The chemical problem at this site on the recombination protein NinB from Pseudomonadota was one of mixed character: a largely helical surface placed leucine and phenylalanine side chains beside both acidic and basic groups. A binder had to cover nonpolar surface while accommodating the neighboring charges. All structures and effects described here were computed, and none was confirmed by experiment.

Target sequence: MSYPKYFLRSPDIRARASLLVASLPVDQDKPLVIEIKELTRTLAQNALFWAVMTDIAEQVVWHGRKLAKEDWKNVLSAALYQQDVVPNIDGNGFVVLGKSTSKMSVREMRDLIELAQSFGAQQGVKFGDESRRGFDWVAAYGRAAA

Starting sequence of the 76-residue minibinder: MTPEEREELERAVRFLLVYAKLRARNFAVKRGLPEDDVEFYDYSVEHNPPPPNTVSVTVYFRLDGRYYQITASMVL

Modelled complex:
Amino acid sequence: MSYPKYFLRSPDIRARASLLVASLPVDQDKPLVIEIKELTRTLAQNALFWAVMTDIAEQVVWHGRKLAKEDWKNVLSAALYQQDVVPNIDGNGFVVLGKSTSKMSVREMRDLIELAQSFGAQQGVKFGDESRRGFDWVAAYGRAAA
Amino acid sequence: MTPEEREELERAVRFLLVYAKLRARNFAVKRGLPEDDVEFYDYSVEHNPPPPNTVSVTVYFRLDGRYYQITASMVL
Repeated sequence: MSYPKYFLRSPDIRARASLLVASLPVDQDKPLVIEIKELTRTLAQNALFWAVMTDIAEQVVWHGRKLAKEDWKNVLSAALYQQDVVPNIDGNGFVVLGKSTSKMSVREMRDLIELAQSFGAQQGVKFGDESRRGFDWVAAYGRAAA
Repeated sequence: MTPEEREELERAVRFLLVYAKLRARNFAVKRGLPEDDVEFYDYSVEHNPPPPNTVSVTVYFRLDGRYYQITASMVL
């Protein structure tokens, strides 16, 4: 289960985040963790990407299977970028490694998000507010990144 | 074809067009050229309804004075 992420852009959002925190369970042995970070361009970019992956994973049955969001990242990134292949432990086969999002350039992530949004639309995915929220690539990275 | 089948085909074509164009831009970058140097001038759609019911979109582009095409396909 994942919890919502809040971007504290307005007092209204801050109030909703505060209400959520007040309702969270307390557990000495397995506590929830709250982390506050400054918004970076990498954080905002990754948040949009994984929101899109989550919506696809929740709504698309792919060849009789429901894939996790990490699997969808690998399936969709393989459509655009080369994957690494490594031997298995037994030495009689290979494992295909997905490209890490941390190794993708700004352009590569922009393109992957565009592919994923178009794919989801083709599959009839209803994208939530977080997946439809615009990310201003020009403001974040400059015109060359667009 | 039914209205529903037409809508599905149209969605597939829109997706494949996006996909093929992204691959064309990657083609330029891999050659050390700016992605915006890709000049799309046409595309074509081929729909083959007999099983497995395939649709293909080919984009035609010019890059560095040369002509190329890239095809993206899916099964409906």

The starting design, which served as the first running best, met the target mainly through its first helix, assisted by Glu35 in a loop and Met74 on the third strand.

The first mutant carried isoleucine in place of Thr54, a residue on the binder's second strand with no stable target contact. In this variant, the predicted interaction with the target was preserved. Isoleucine also stayed clear of the target, which probably explained the indifference, and the edit was not kept.

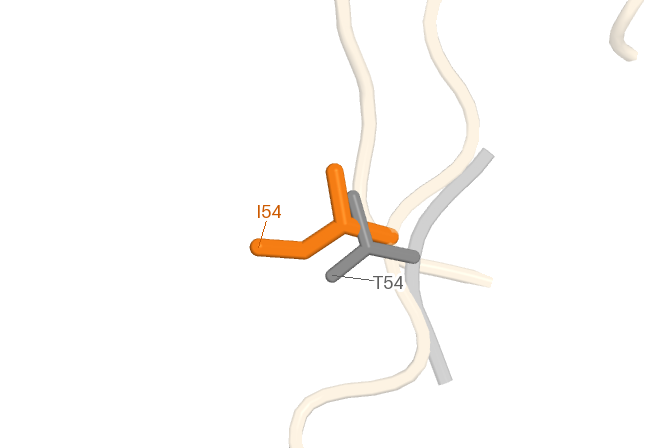
Isoleucine in place of Thr54, with the old side chain gray and the new one orange; target residues, blue in the close-ups, are too distant to appear. The close-ups each come from a single predicted structure, whose polar contacts are dashed; a bond that most other predictions lack is treated as absent in the text.

The next mutant combined phenylalanine in place of Arg11, tyrosine in place of Val18 and valine in place of Met74. Arg11 and Met74 had rested against target Gln122, and Val18 against target Glu114 and Ser118. Binding was evaluated for the combination, which was predicted to hurt it severely. No reliable pose emerged. Tyrosine may have been too large for valine's space, but no edit could be singled out.

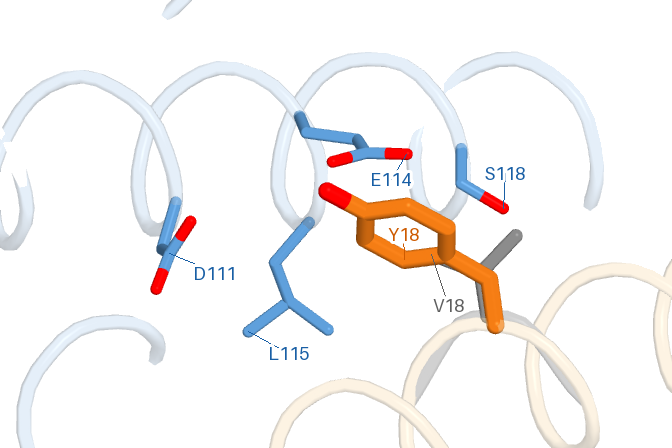
Tyrosine in place of Val18, overlaid on the earlier pose beside target Asp111, Glu114, Leu115 and Ser118.

Leucine in place of Ala12 was then joined by threonine in place of Phe15 and glutamine in place of Tyr19. Ala12 had grazed target Gln122, and Phe15 had covered target Leu115, Ser118, Phe119 and Gln122. Tyr19 had lain against target Ala79, Leu80 and Leu115, hydrogen bonding to the Ala79 backbone. Engineered into the running best, these edits loosened predicted binding. Leu12 reached Gln122, Thr15 hydrogen bonded to Ser118 but left Leu115, and Gln19 kept the backbone bond but left Leu80. Binder Asn26 also lost its bond to the target Leu80 backbone. New polar contacts apparently did not repay the lost nonpolar cover.

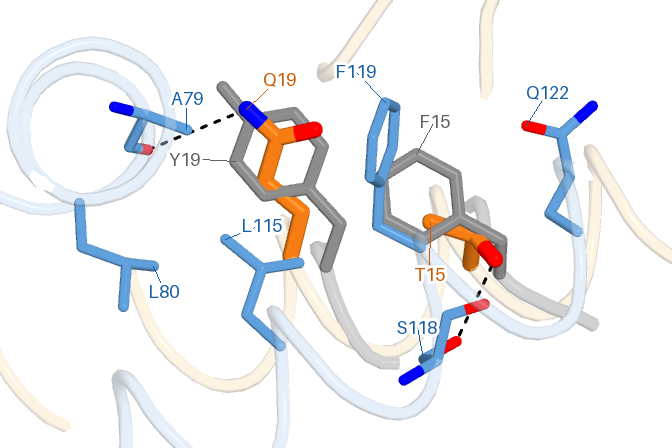
Threonine in place of Phe15 and glutamine in place of Tyr19, with target Ala79, Leu80, Leu115, Ser118, Phe119 and Gln122.

Another mutant had glutamate in place of Arg11, leucine in place of Tyr19 and phenylalanine in place of Asn26. Arg11 had touched target Gln122 and Tyr19 the patch around target Ala79, while Asn26 had hydrogen bonded to target Arg107 and the Leu80 backbone. In comparison to the running best, this binder showed a large loss of predicted affinity. It could not be placed confidently, leaving the cause unresolved, although a phenyl ring could not have supplied asparagine's bonds.

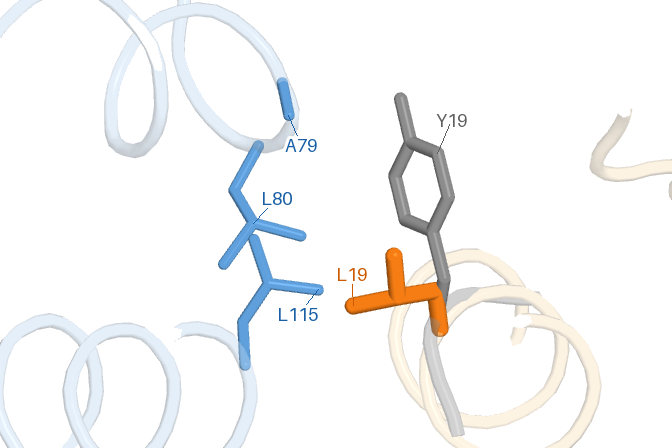
Leucine in place of Tyr19, overlaid on the earlier pose near target Ala79, Leu80 and Leu115.

Leucine in place of Tyr19 was next examined alone, removing the ring that contacted target Ala79, Leu80 and Leu115 and the hydroxyl bonded to the Ala79 backbone. For this edit, predicted binding got better, and the mutant became the running best. Leu19 packed against Ala79 and Leu115, while binder Arg23 took up hydrogen bonding to the Ala79 backbone. Binder Arg11 gained a bond to the target Gln122 backbone, and binder Val18 reached Leu115. The smaller side chain may have let the helix settle closer. The preceding loss thus probably arose from the edits at binder positions 11 and 26.

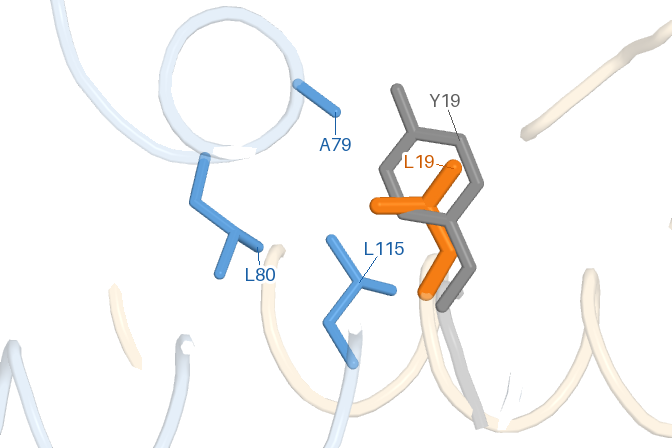
Leucine in place of Tyr19, with target Ala79, Leu80 and Leu115.

Serine in place of Asn26 removed the amide that linked target Arg107 and the Leu80 backbone. In this variant, the modelled interaction was weakened. Ser26 only brushed target Tyr81 and Asp111, and binder Val18 slipped off target Leu115. Serine was probably too short to reach asparagine's partners, so Asn26 stayed.

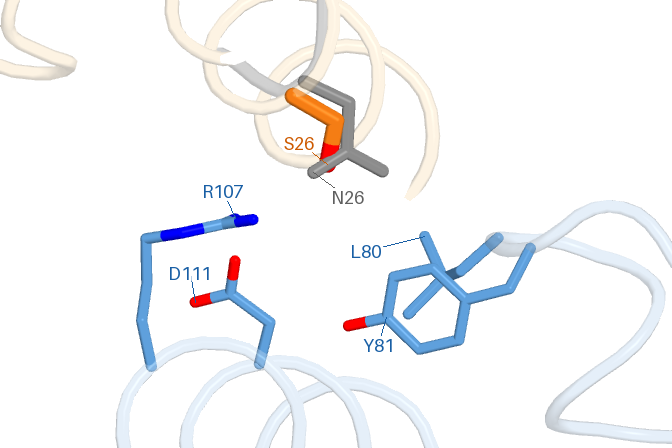
Serine in place of Asn26, with target Leu80, Tyr81, Arg107 and Asp111.

Tyrosine in place of Phe15 was paired with lysine in place of Glu35. Phe15 had covered the surface around target Phe119; Glu35 had formed a salt bridge with target Arg110, close to target Arg107 and Asp111. Binding was evaluated for the pair, which was predicted to hurt it greatly. No dependable pose was found. Lysine may have been repelled by the arginines, though the added hydroxyl could also have interfered.

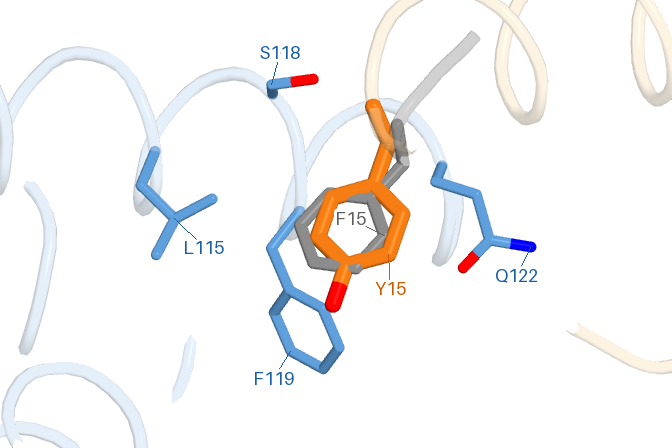
Tyrosine in place of Phe15, with target Leu115, Ser118, Phe119 and Gln122.

Lysine in place of Leu22 came with arginine in place of Glu35. Leu22 had nestled against target Leu80, Asp111 and Leu115, and Glu35 had paired with target Arg110. Engineered into the running best, these edits sharply loosened predicted binding. The bound arrangement was uncertain. Burying a charge among leucines and setting arginine against arginine were both plausible penalties.

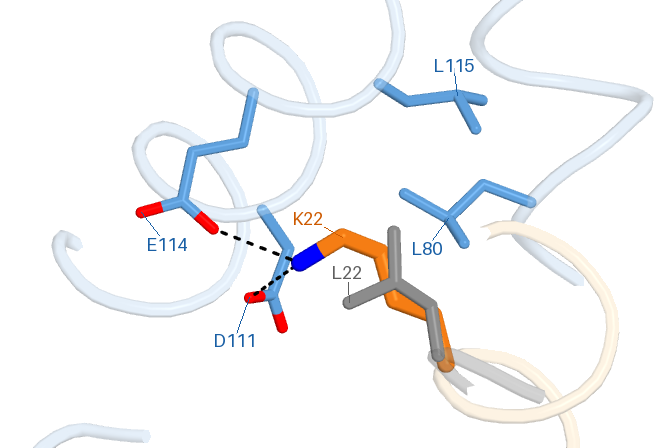
Lysine in place of Leu22, with target Leu80, Asp111, Glu114 and Leu115.

Aspartate in place of Glu10 shortened a first-helix side chain that had no lasting target contact. In comparison to the running best, this binder showed essentially no change in predicted affinity. Asp10 remained outside the interface. Binder Glu35 gained a salt bridge to target Arg107 without evident benefit, and the edit was dropped.

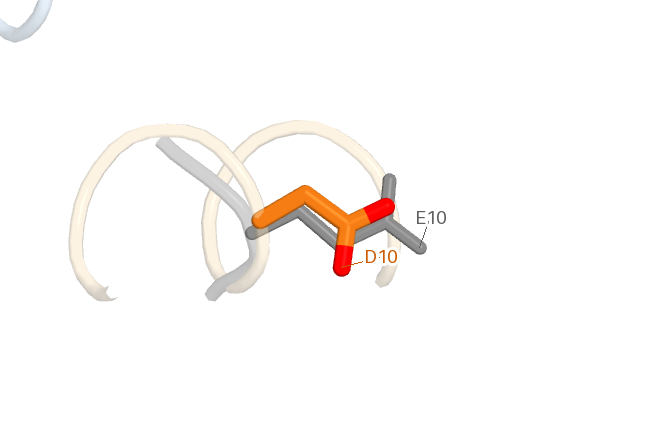
Aspartate in place of Glu10, with no target residue near enough to draw.

The following mutant had alanine in place of Arg14, which had skimmed target Ser118, and glutamine in place of Met74, which had leaned on target Gln122. With these edits, predicted binding got better, and both were carried forward. Ala14 still only skimmed Ser118, whereas Gln74 hydrogen bonded to Gln122; binder Val18 lost touch with target Leu115. Pairing of the amides offered a likely explanation, but the edits were not separated.

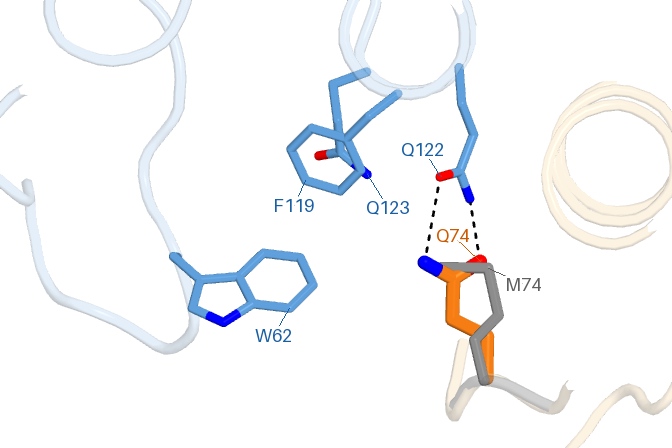
Glutamine in place of Met74, with target Trp62, Phe119, Gln122 and Gln123.

Isoleucine in place of Val29 enlarged a first-helix residue lying against target Arg107. In this variant, the computed interaction was preserved. Ile29 touched the same arginine, so its extra carbon apparently added little, and valine was retained.

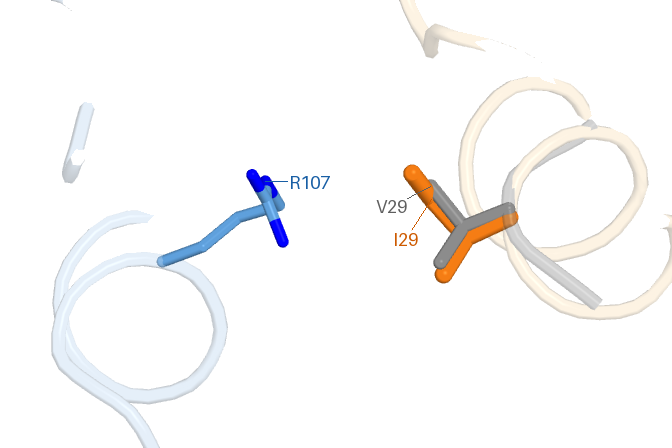
Isoleucine in place of Val29, beside target Arg107.

Lysine in place of Glu8 and valine in place of Leu9, both in the first helix, accompanied arginine in place of Tyr67 on the third strand. None of the old residues had steadily touched the target. Binding was evaluated for the set, which was predicted to help it, and this mutant became the running best. The new residues also lay outside the interface, so contacts did not explain the gain.

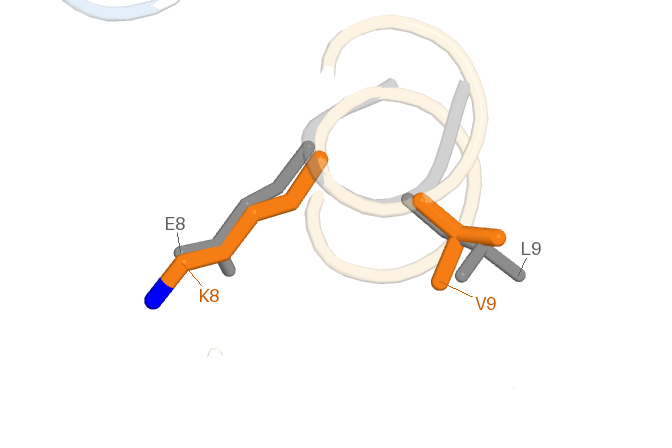
Lysine in place of Glu8 and valine in place of Leu9, with no target residue within drawing range.

Asparagine in place of Arg11, methionine in place of Leu22 and glutamine in place of Asn26 were introduced together. Arg11 by now bonded to the target Ala121 backbone while touching Gln122; Leu22 sat between target Leu80 and Leu115, and Asn26 linked target Leu80 and Arg107. Engineered into the running best, the edits greatly loosened predicted binding. Asn11 lost the backbone bond, Met22 extended to target Glu114, and Gln26 held Leu80 but released Arg107. Binder Val18 and Val29 lost contact with Glu114 and Arg107, respectively, suggesting that the longer side chains displaced the helix.

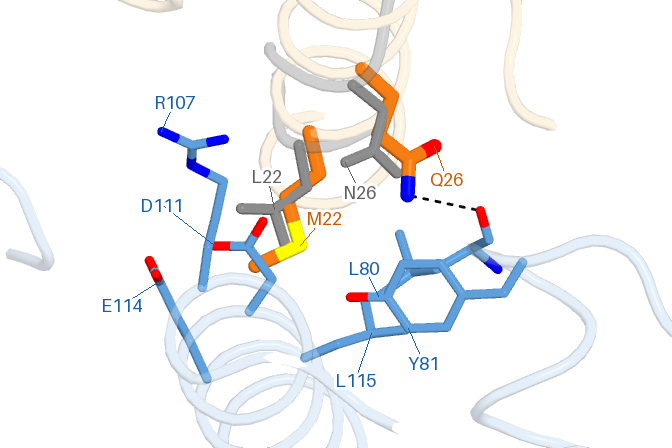
Methionine in place of Leu22 and glutamine in place of Asn26, with target Leu80, Tyr81, Arg107, Asp111, Glu114 and Leu115.

Tyrosine in place of Leu19 and methionine in place of Gln74 restored starting residues, alongside aspartate in place of Asn53 in a loop away from the interface. Leu19 had touched target Ala79 and Leu115, and Gln74 had bonded to target Gln122. In comparison to the running best, this binder showed a large loss of predicted affinity. Tyr19 reclaimed the Ala79 backbone from binder Arg23, Met74 merely packed against Gln122, and Asp53 made no stable contact. Undoing the earlier changes probably accounted for the decline.

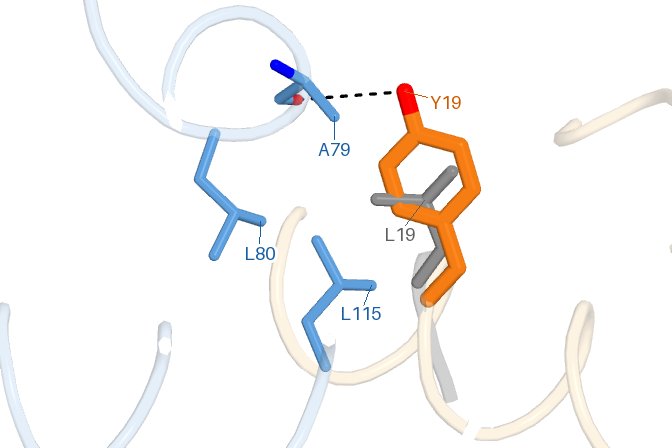
Tyrosine in place of Leu19, with target Ala79, Leu80 and Leu115.

A further mutant had tyrosine in place of Phe15, isoleucine in place of Leu19 and glycine in place of Asn26. The old residues had engaged the target around Phe119, at Ala79 and Leu115, and at Leu80 and Arg107, respectively. Here, predicted binding got much worse. Tyr15 kept phenylalanine's contacts, but Ile19 lost Ala79 and Gly26 lost its hold on the target. The missing amide and glycine's tendency to destabilize helices were likely contributors.

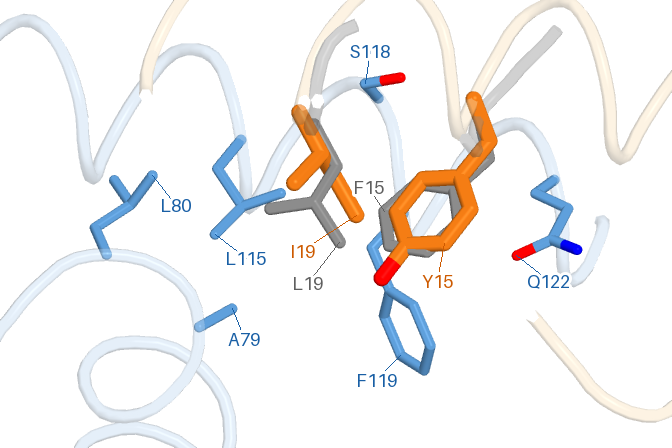
Tyrosine in place of Phe15 and isoleucine in place of Leu19, with target Ala79, Leu80, Leu115, Ser118, Phe119 and Gln122.

Phenylalanine in place of Leu22 enlarged the side chain facing target Leu80, Asp111 and Leu115. In this variant, the predicted interaction was greatly weakened. Phe22 kept those contacts and added target Glu114, which binder Val18 lost, as had happened with methionine. The space appeared to suit leucine's shape specifically, and touching more residues did not mean a better fit.

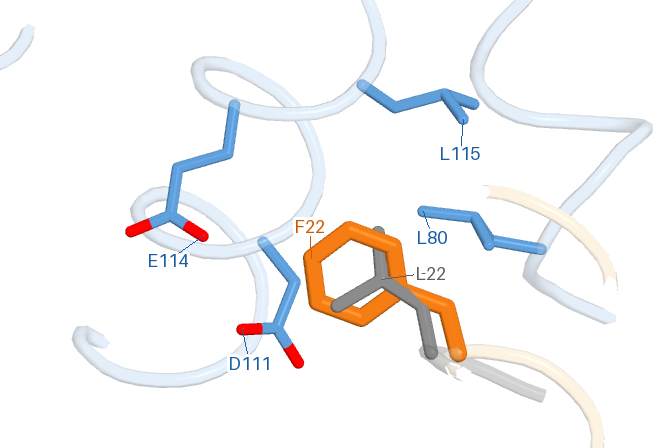
Phenylalanine in place of Leu22, with target Leu80, Asp111, Glu114 and Leu115.

Valine in place of Arg23, which had bonded to the target Ala79 backbone, was combined with alanine in place of Asp36, a loop residue without steady target contact. Binding was evaluated for both together, which were predicted to hurt it severely. Val23 packed against target Leu80 and Ala36 stayed clear, while binder Asn26 lost its Leu80 backbone bond and touched target Tyr81. Leaving this stretch of target backbone without partners was the probable cost, although the loop edit could have contributed.

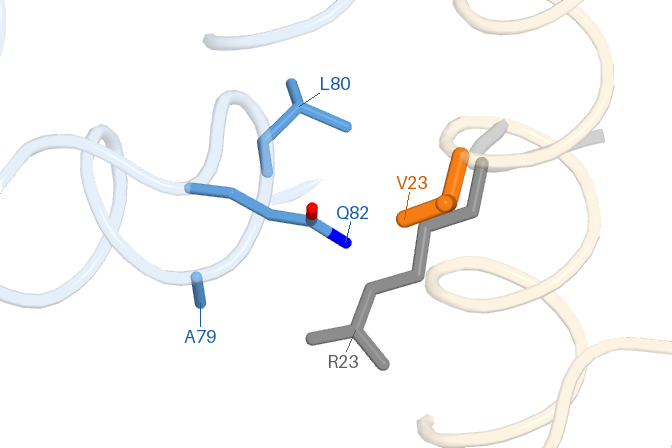
Valine in place of Arg23, with target Ala79, Leu80 and Gln82.

Asparagine in place of Val18 and alanine in place of Leu19 were combined with lysine in place of Glu35. Val18 had contacted target Glu114 and Ser118, Leu19 target Ala79 and Leu115, and Glu35 target Arg107 and Arg110. Engineered into the running best, these edits drastically loosened predicted binding. The pose was unreliable; reduced nonpolar packing and the reversed charge could each have been responsible.

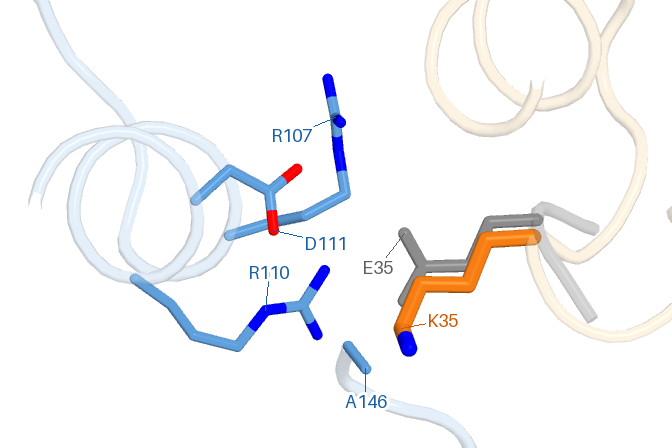
Lysine in place of Glu35, overlaid on the earlier pose near target Arg107, Arg110, Asp111 and Ala146.

Asparagine in place of Arg11 was also tested alone, replacing a residue that touched target Gln122 and bonded to the Ala121 backbone. In comparison to the running best, this binder showed essentially no change in predicted affinity, and it was not adopted. Asn11 kept only the Gln122 contact. The bond thus seemed dispensable, which pointed to Met22, Gln26 or both as the source of the earlier loss with Asn11.

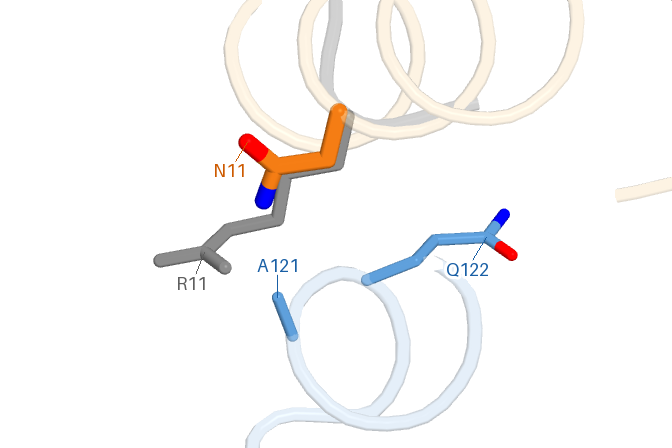
Asparagine in place of Arg11, with target Ala121 and Gln122.

The best design overall carried Lys8, Val9, Ala14, Leu19, Arg67 and Gln74. It had a confidently modelled interface and was predicted to bind far better than the start.

Final sequence: MTPEEREKVERAVAFLLVLAKLRARNFAVKRGLPEDDVEFYDYSVEHNPPPPNTVSVTVYFRLDGRRYQITASQVL

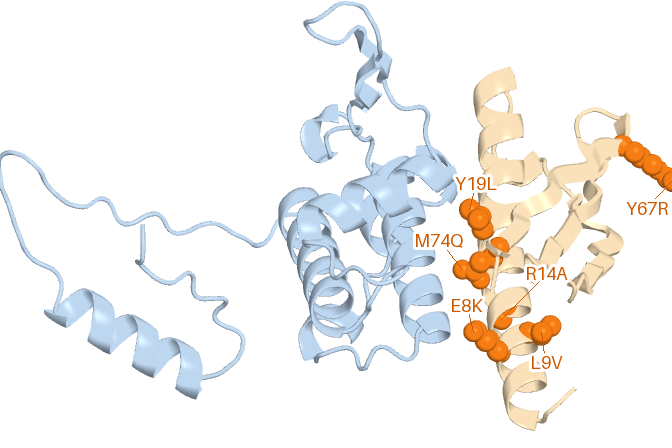
The final complex, with the target pale blue, the binder pale orange and side chains differing from the start as orange spheres.

The predictions favored a binder helix with closely fitted nonpolar side chains around target Leu115: leucine at binder positions 19 and 22, flanked by Phe15 and Val18, though those two were changed only in combinations. They also favored polar anchors, with binder Arg23 at the target Ala79 backbone, Asn26 linking target Leu80 and Arg107, an acidic residue at 35 facing target Arg110, and probably Gln74 facing target Gln122. Binder position 11 tolerated asparagine, and position 29 isoleucine. The predictions argued against aromatic rings at 19 or 22 and a shortened side chain at 26 and, less conclusively, against a positive charge at 22 or 35 or a longer side chain at 26.